Side-chain chemistry of a minibinder for an Fe2+/Zn2+ uptake regulation protein

The starting design is a 94-residue helical minibinder that rests three helices against its target, an Fe2+/Zn2+ uptake regulation protein from Bacillota, possibly just one domain of it. All structures and binding effects here are computational predictions, with no experimental measurements behind them.

Target sequence: MRKEMIIQRLKERGCRITKQRLLLLDIILEEDCCCCKEIYYKASKKDQNIGPATVYRMINTLEEIGAITRRSTFTVNLPPEEEKTAV

Starting binder sequence: SLKRRLNREDQREYIKDQEKIIKNFKKFLEKAEERLEEREKQGEQEEQEEQEEQEEQNEEEEDIREIVEKSPEKVEEFKQEFQEWKEEFEELKS

Co-folded model of the target and the binder:
Amino acid sequence: MRKEMIIQRLKERGCRITKQRLLLLDIILEEDCCCCKEIYYKASKKDQNIGPATVYRMINTLEEIGAITRRSTFTVNLPPEEEKTAV
Amino acid sequence: SLKRRLNREDQREYIKDQEKIIKNFKKFLEKAEERLEEREKQGEQEEQEEQEEQEEQNEEEEDIREIVEKSPEKVEEFKQEFQEWKEEFEELKS
Repeated sequence: MRKEMIIQRLKERGCRITKQRLLLLDIILEEDCCCCKEIYYKASKKDQNIGPATVYRMINTLEEIGAITRRSTFTVNLPPEEEKTAV
Repeated sequence: SLKRRLNREDQREYIKDQEKIIKNFKKFLEKAEERLEEREKQGEQEEQEEQEEQEEQNEEEEDIREIVEKSPEKVEEFKQEFQEWKEEFEELKS
């Protein structure tokens, strides 16, 4: 339902619905809120041909239509158990 | 030593993937900054031939062009985010 609504709004703005953009939308909606780099990381594992500009542009477009709120804080995915800094 | 260190195997793969991603984003930003500087510097001249050669490459080049033309201020915002990410990744590698 939410995905179909977003696709409708993208079409209303004249955005082409490509395979790569559908993949990005799925990742963005099904995963936790992520920064651009994390979304690209996940997308590139599913489609090696997807590039950084494609991801960045898609995120900007989704933000413009109000479908997402961009996370500007860095999320450290790597060591979830190492929140403390070592001395 | 089999799968007991899934966190470690995931960390190593993640670092390797992040290295590749940083390289690709660095290339994206370098191309975007070049286009921004050329547009501001020339403002009125012969960019055409170089862009035509690059345009046949792939969709990524076209997306870079559109970002620079339509949202040049967002390139600067992303550059700051990328710089912070790059610094964090360098600490992770060391």

The binder's first helix lies across the target's Tyr40 and Tyr41 and reaches Pro52, Ala53 and Tyr56. Its second helix runs past the target's Ala53, Thr54 and Arg57, and its third meets Lys37, Tyr56 and Asn60. Each candidate mutates the running best, initially this design.

With Glu60Leu and Glu81Leu, predicted binding comes out far weaker than for the running best. The binder's Glu60, on the second helix, packs against the target's Gly51, Pro52 and Ala53 and hydrogen-bonds to the Thr54 side chain and the backbone of Ala53 and Thr54. Its Glu81 only grazes the target's Arg70. Leucine cannot make those bonds, a plausible cause, but the candidate has no reliable pose and the two effects cannot be separated.

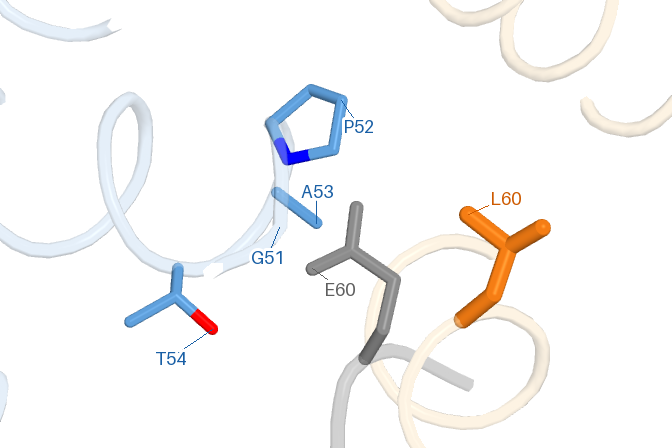
Glu60Leu, laid onto the earlier pose, near target Gly51 to Thr54, with the old side chain gray, the new one orange and target residues blue. The close-ups each come from a single predicted structure, whose polar contacts are dashed; a bond that most other predictions lack is treated as absent in the text.

Carrying Trp85Phe, the binder is predicted to attach less firmly. Trp85, on the third helix, packs against the target's Lys37. A broad indole may cover the lysine's hydrocarbon stem better than a phenyl ring can, though the variant's placement is too uncertain to check this.

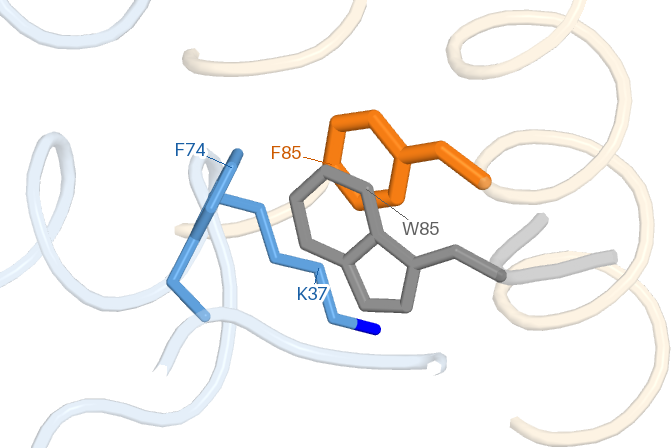
Trp85Phe with target Lys37 and Phe74.

Modelled engagement of the target by the Phe28Leu variant is essentially unchanged. On the first helix, Phe28 touches the target's Pro52, Ala53 and Tyr56, and leucine keeps the first two. Elsewhere, gains such as a hydrogen bond from binder Gln18 to target Lys37 accompany losses around target Thr54 and Arg57. An aromatic ring seems optional here, but with no net gain the starting design stays.

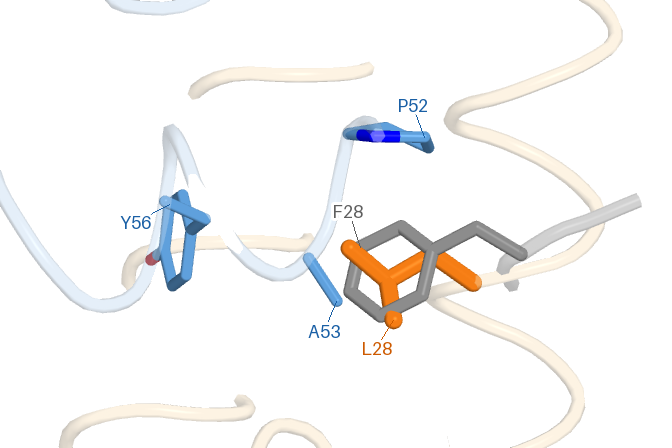
Phe28Leu with target Pro52, Ala53 and Tyr56.

In the Tyr14Phe and Glu84Met variant, predicted recognition of the target roughly equals that of the running best. The binder's Tyr14 packs on the target's Tyr41, whereas phenylalanine holds no consistent contact. Position 84, on the third helix, has none before or after. The ring contact may contribute little, and neither mutation is kept.

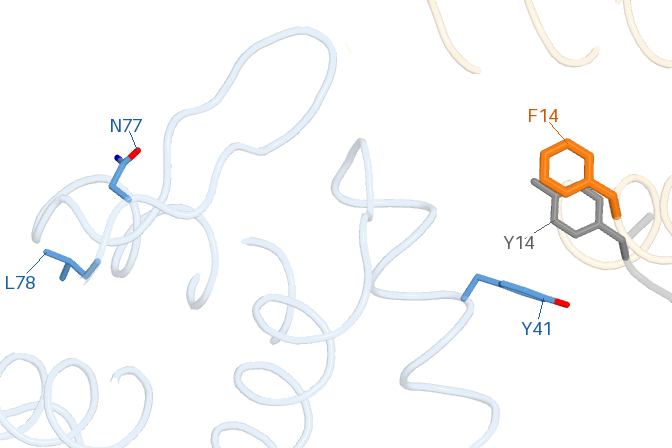
Tyr14Phe with target Tyr41, Asn77 and Leu78.

With Ile21Leu, computed binding comes out stronger. Both side chains pack from the first helix onto the target's Tyr40 and Tyr41, but the pose shifts. The binder's Trp85 now reaches Tyr40, its Phe25 trades the target's Cys36 and Tyr40 for Tyr56, and its Asn24 loses a hydrogen bond to Tyr40. Leucine branches farther from the backbone than isoleucine, which may let the helix settle better against the two rings. This candidate becomes the running best.

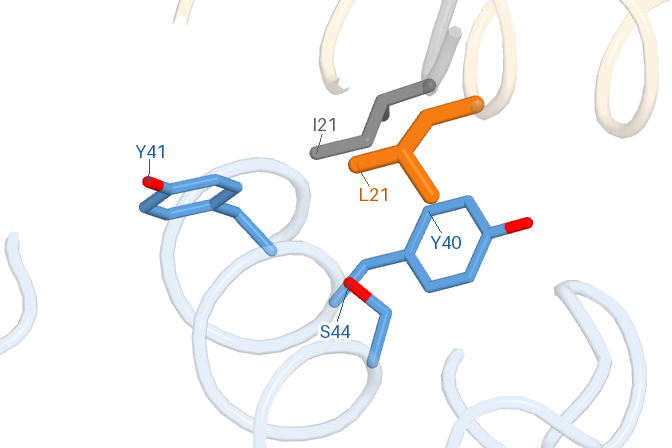
Ile21Leu with target Tyr40, Tyr41 and Ser44.

Carrying Lys74Ser, the binder is expected to hold the target less firmly. In the running best, this third-helix lysine packs on the target's Asn60 and forms a salt bridge with its Glu63, despite lying near the like-charged Arg70. Serine merely brushes Asn60. Losing reach and a charge partner apparently costs more than relieving the repulsion saves.

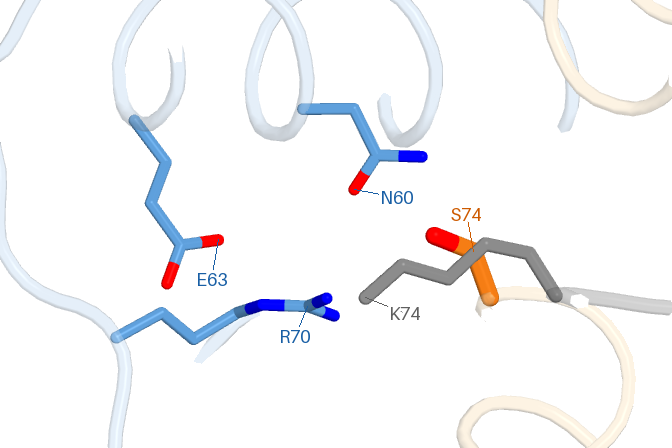
Lys74Ser with target Asn60, Glu63 and Arg70.

Predicted engagement by the Phe25Ile variant wanes. The binder's Phe25 lies against the target's Pro52 and Tyr56, while isoleucine touches Tyr40 instead. Binder Phe28 picks up Tyr56 and binder Asn24 regains its bond to Tyr40, but binder Glu60 loses its hydrogen bonds to the target's Thr54. The phenyl ring may therefore help seat the neighboring polar contacts as well as supply its own packing.

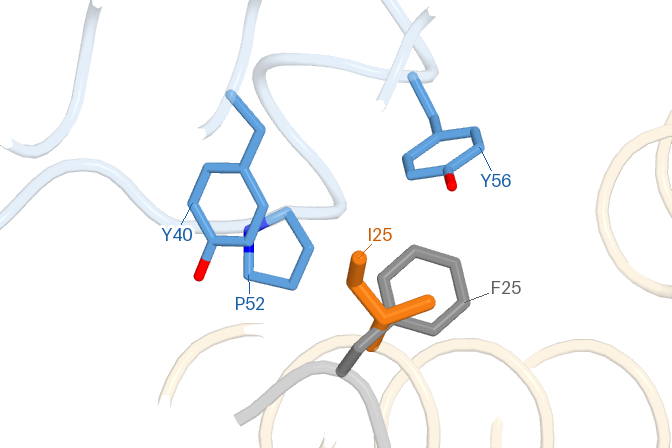
Phe25Ile with target Tyr40, Pro52 and Tyr56.

In the Phe25Tyr and Phe28Ile variant, modelled recognition is poorer than in the running best. Tyrosine at 25 keeps the target's Pro52 but exchanges Tyr56 for Tyr40, and isoleucine at 28 keeps Pro52 but gives up Ala53. The binder's Glu60 also slips off Pro52, although some contacts form elsewhere. Neither mutation can be blamed alone, yet both replacements of Phe25 part that position from Tyr56.

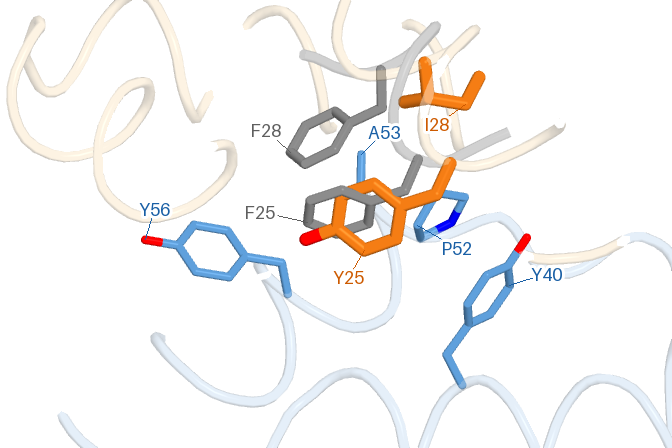
Phe25Tyr and Phe28Ile with target Tyr40, Pro52, Ala53 and Tyr56.

With Glu60Met, predicted binding comes out far weaker. Methionine retains only packing on the target's Ala53, with none of glutamate's hydrogen bonds. The pose shifts, and binder Ile67 leaves Ala53. The target's Pro52 begins a helix, and a helix's first turn exposes backbone NH groups that suit a carboxylate. Methionine has the length but probably lacks the chemistry to cap it.

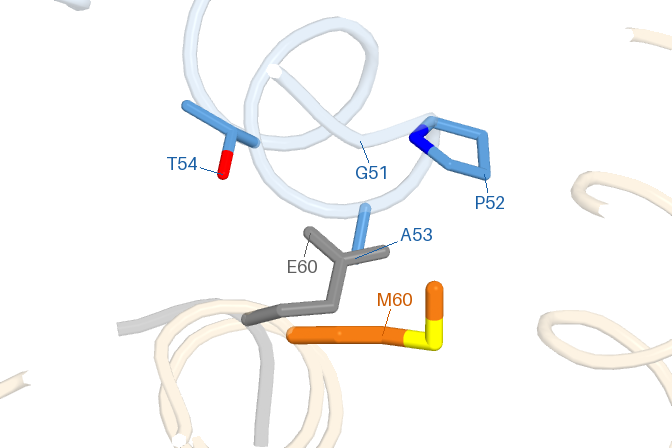
Glu60Met with target Gly51, Pro52, Ala53 and Thr54.

Carrying Glu60His, the binder is predicted to attach less firmly. Histidine only skims the target's Asn49, Gly51, Ala53 and Thr54, without glutamate's hydrogen bonds, and binder Ile67 again loses Ala53. Polarity alone seems insufficient, since the ring has neither the shape nor the negative charge of a carboxylate.

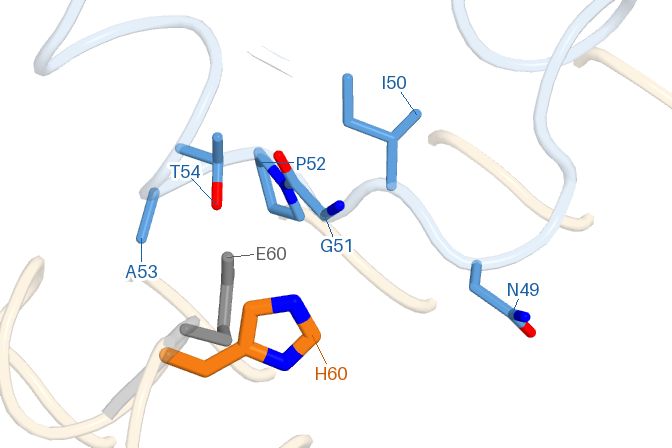
Glu60His with target Asn49 to Thr54.

Computed engagement by the Glu66Asp variant stays about level. On the second helix, Glu66 packs against the target's Arg57 in the running best, and the shorter aspartate keeps that contact while adding a salt bridge. The charge pair brings no evident benefit, perhaps because water competes for it, so the mutation is not adopted.

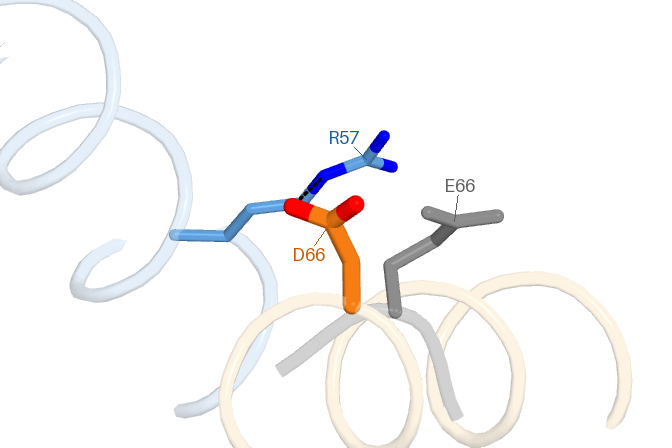
Glu66Asp with target Arg57.

In the Glu60Ile variant, predicted recognition is far poorer. Isoleucine scarcely reaches the target's Ala53 and cannot hydrogen-bond through its side chain. The pose moves, separating binder Glu62 from target Arg16, binder Asp63 from target Thr54, and binder Ile67 from Ala53. These spreading losses suggest that Glu60 anchors the whole second helix.

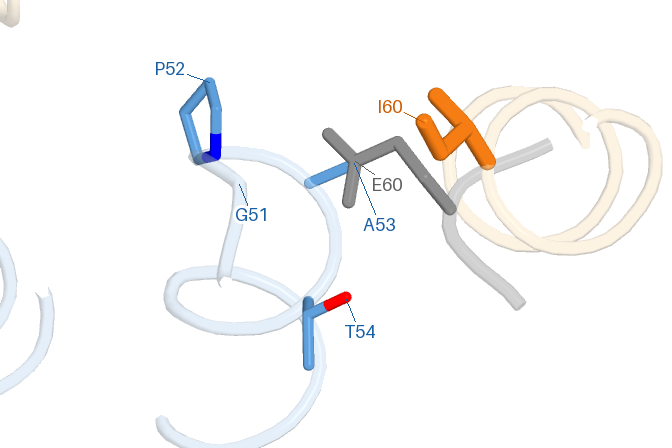
Glu60Ile with target Gly51, Pro52, Ala53 and Thr54.

With Leu21Glu and Glu77Tyr, modelled binding comes out far weaker. The pair puts a charge where binder Leu21 packs on the target's Tyr40 and Tyr41, and removes the charge with which binder Glu77, on the third helix, pairs with the target's Arg70. Either could be costly, and no dependable pose emerges to show what the new residues do.

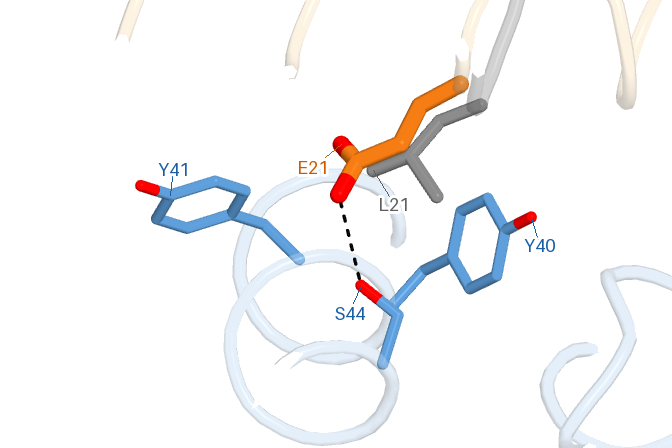
Leu21Glu with target Tyr40, Tyr41 and Ser44.

Carrying Phe78Tyr and Ser94Gln, the binder is expected to attach more firmly. On the third helix, tyrosine preserves phenylalanine's packing on the target's Tyr56 and adds a hydrogen bond to its Asn60. Position 94, at the binder's tail, makes no lasting contact in either form. The new hydroxyl is the likelier explanation, though it is not tested alone. Both mutations join the running best.

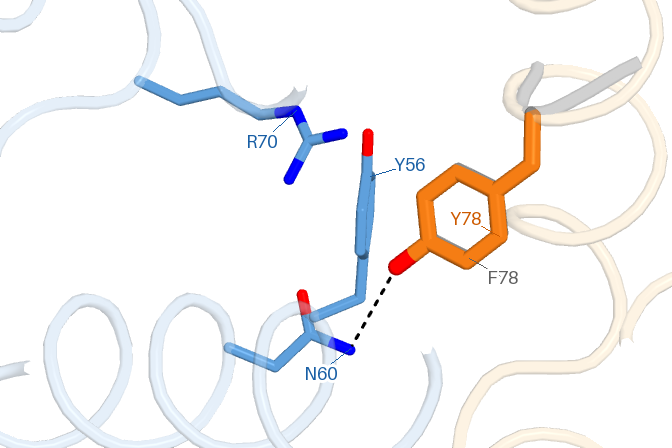
Phe78Tyr, with the old binder laid onto the new pose, near target Tyr56, Asn60 and Arg70.

Predicted engagement by the Glu88Gln variant holds roughly steady. The third-helix Glu88 forms a salt bridge with the target's Lys37, and glutamine substitutes a hydrogen bond. A neutral polar partner appears to serve about as well as a charged one, and glutamate stays.

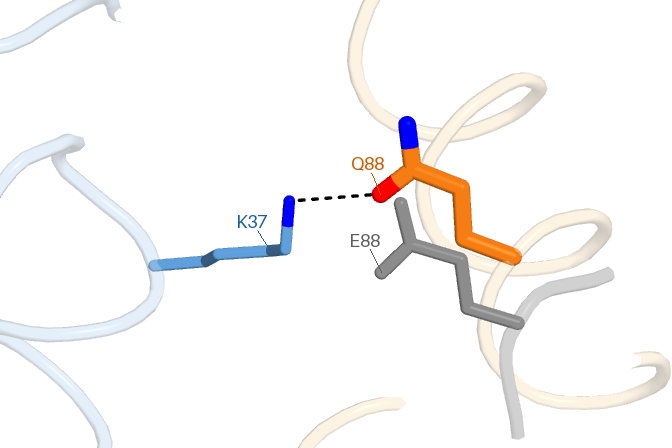
Glu88Gln with target Lys37.

In the Tyr14Phe variant, now without a second mutation, computed recognition about matches that of the running best. This time both rings pack on the target's Tyr41. The binder's hydroxyl thus looks dispensable, but removing it gains nothing and tyrosine is retained.

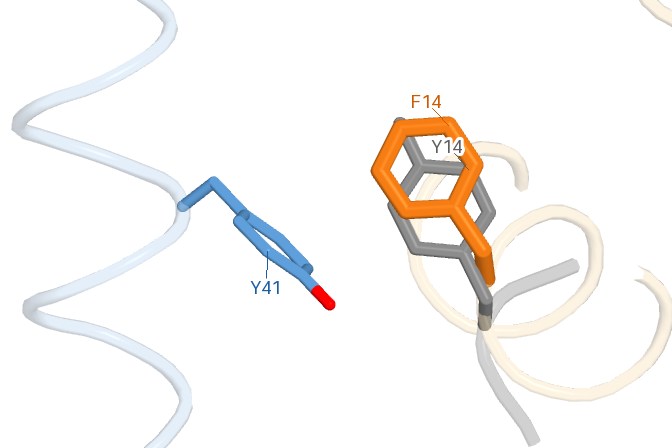
Tyr14Phe with target Tyr41.

With Glu66Tyr, predicted binding comes out stronger. The binder's old and new side chains both pack on the target's Arg57, so the contacts alone do not explain the gain. An aromatic face can lie against arginine's flat, positive guanidinium group, and it may offer more here than either acid does. The mutation is carried forward.

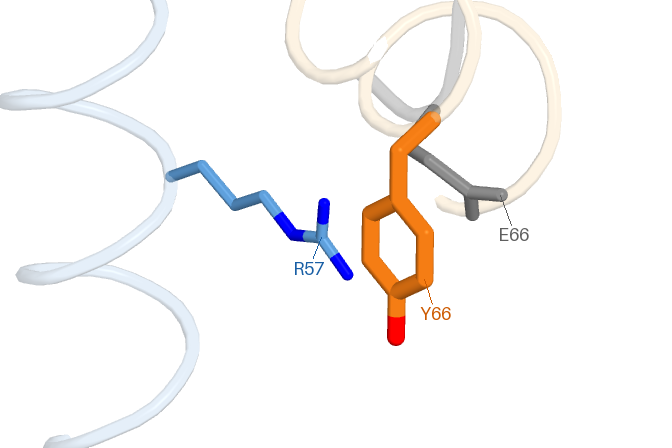
Glu66Tyr with target Arg57.

The best design overall combines Ile21Leu, Glu66Tyr, Phe78Tyr and Ser94Gln. It is predicted to bind far better than the starting design, with a confidently modelled interface.

Final binder sequence: SLKRRLNREDQREYIKDQEKLIKNFKKFLEKAEERLEEREKQGEQEEQEEQEEQEEQNEEEEDIRYIVEKSPEKVEEYKQEFQEWKEEFEELKQ

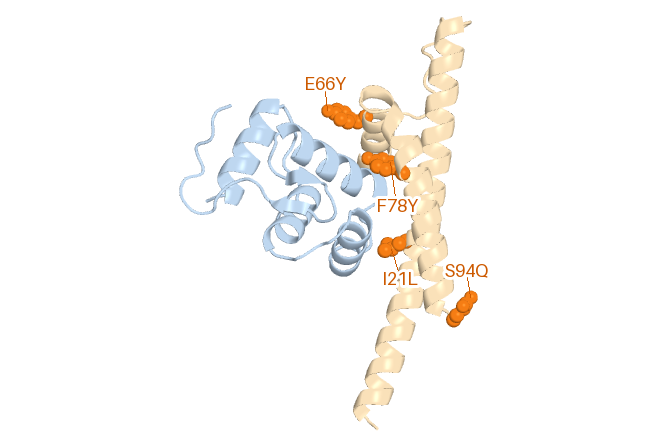
The final complex, with the target pale blue, the binder pale orange and side chains that differ from the start as orange spheres.

Against this target, the predictions favor above all a glutamate at binder position 60, hydrogen-bonded to the start of the target helix at Ala53 and Thr54. Around it they favor nonpolar packing: leucine at binder position 21 on the target's Tyr40 and Tyr41, phenylalanine at 25 by Pro52 and Tyr56, and tryptophan at 85 on Lys37 and Tyr40. They also prefer tyrosine at 66 against the target's Arg57, lysine at 74 reaching Asn60 and, probably, tyrosine at 78 touching both Tyr56 and Asn60.

Binder acids complement the target's Arg16, Arg21, Lys37, Lys45, Arg57 and Arg70, though the salt bridges varied individually, from binder positions 66 and 88, make little predicted difference. Binder position 14 tolerates phenylalanine and position 28 leucine. The predictions advise against hydrophobic residues or histidine at 60, smaller side chains at 25, 74 and 85 and, on the evidence of a double mutation only, a charge at 21 together with loss of the acid at 77.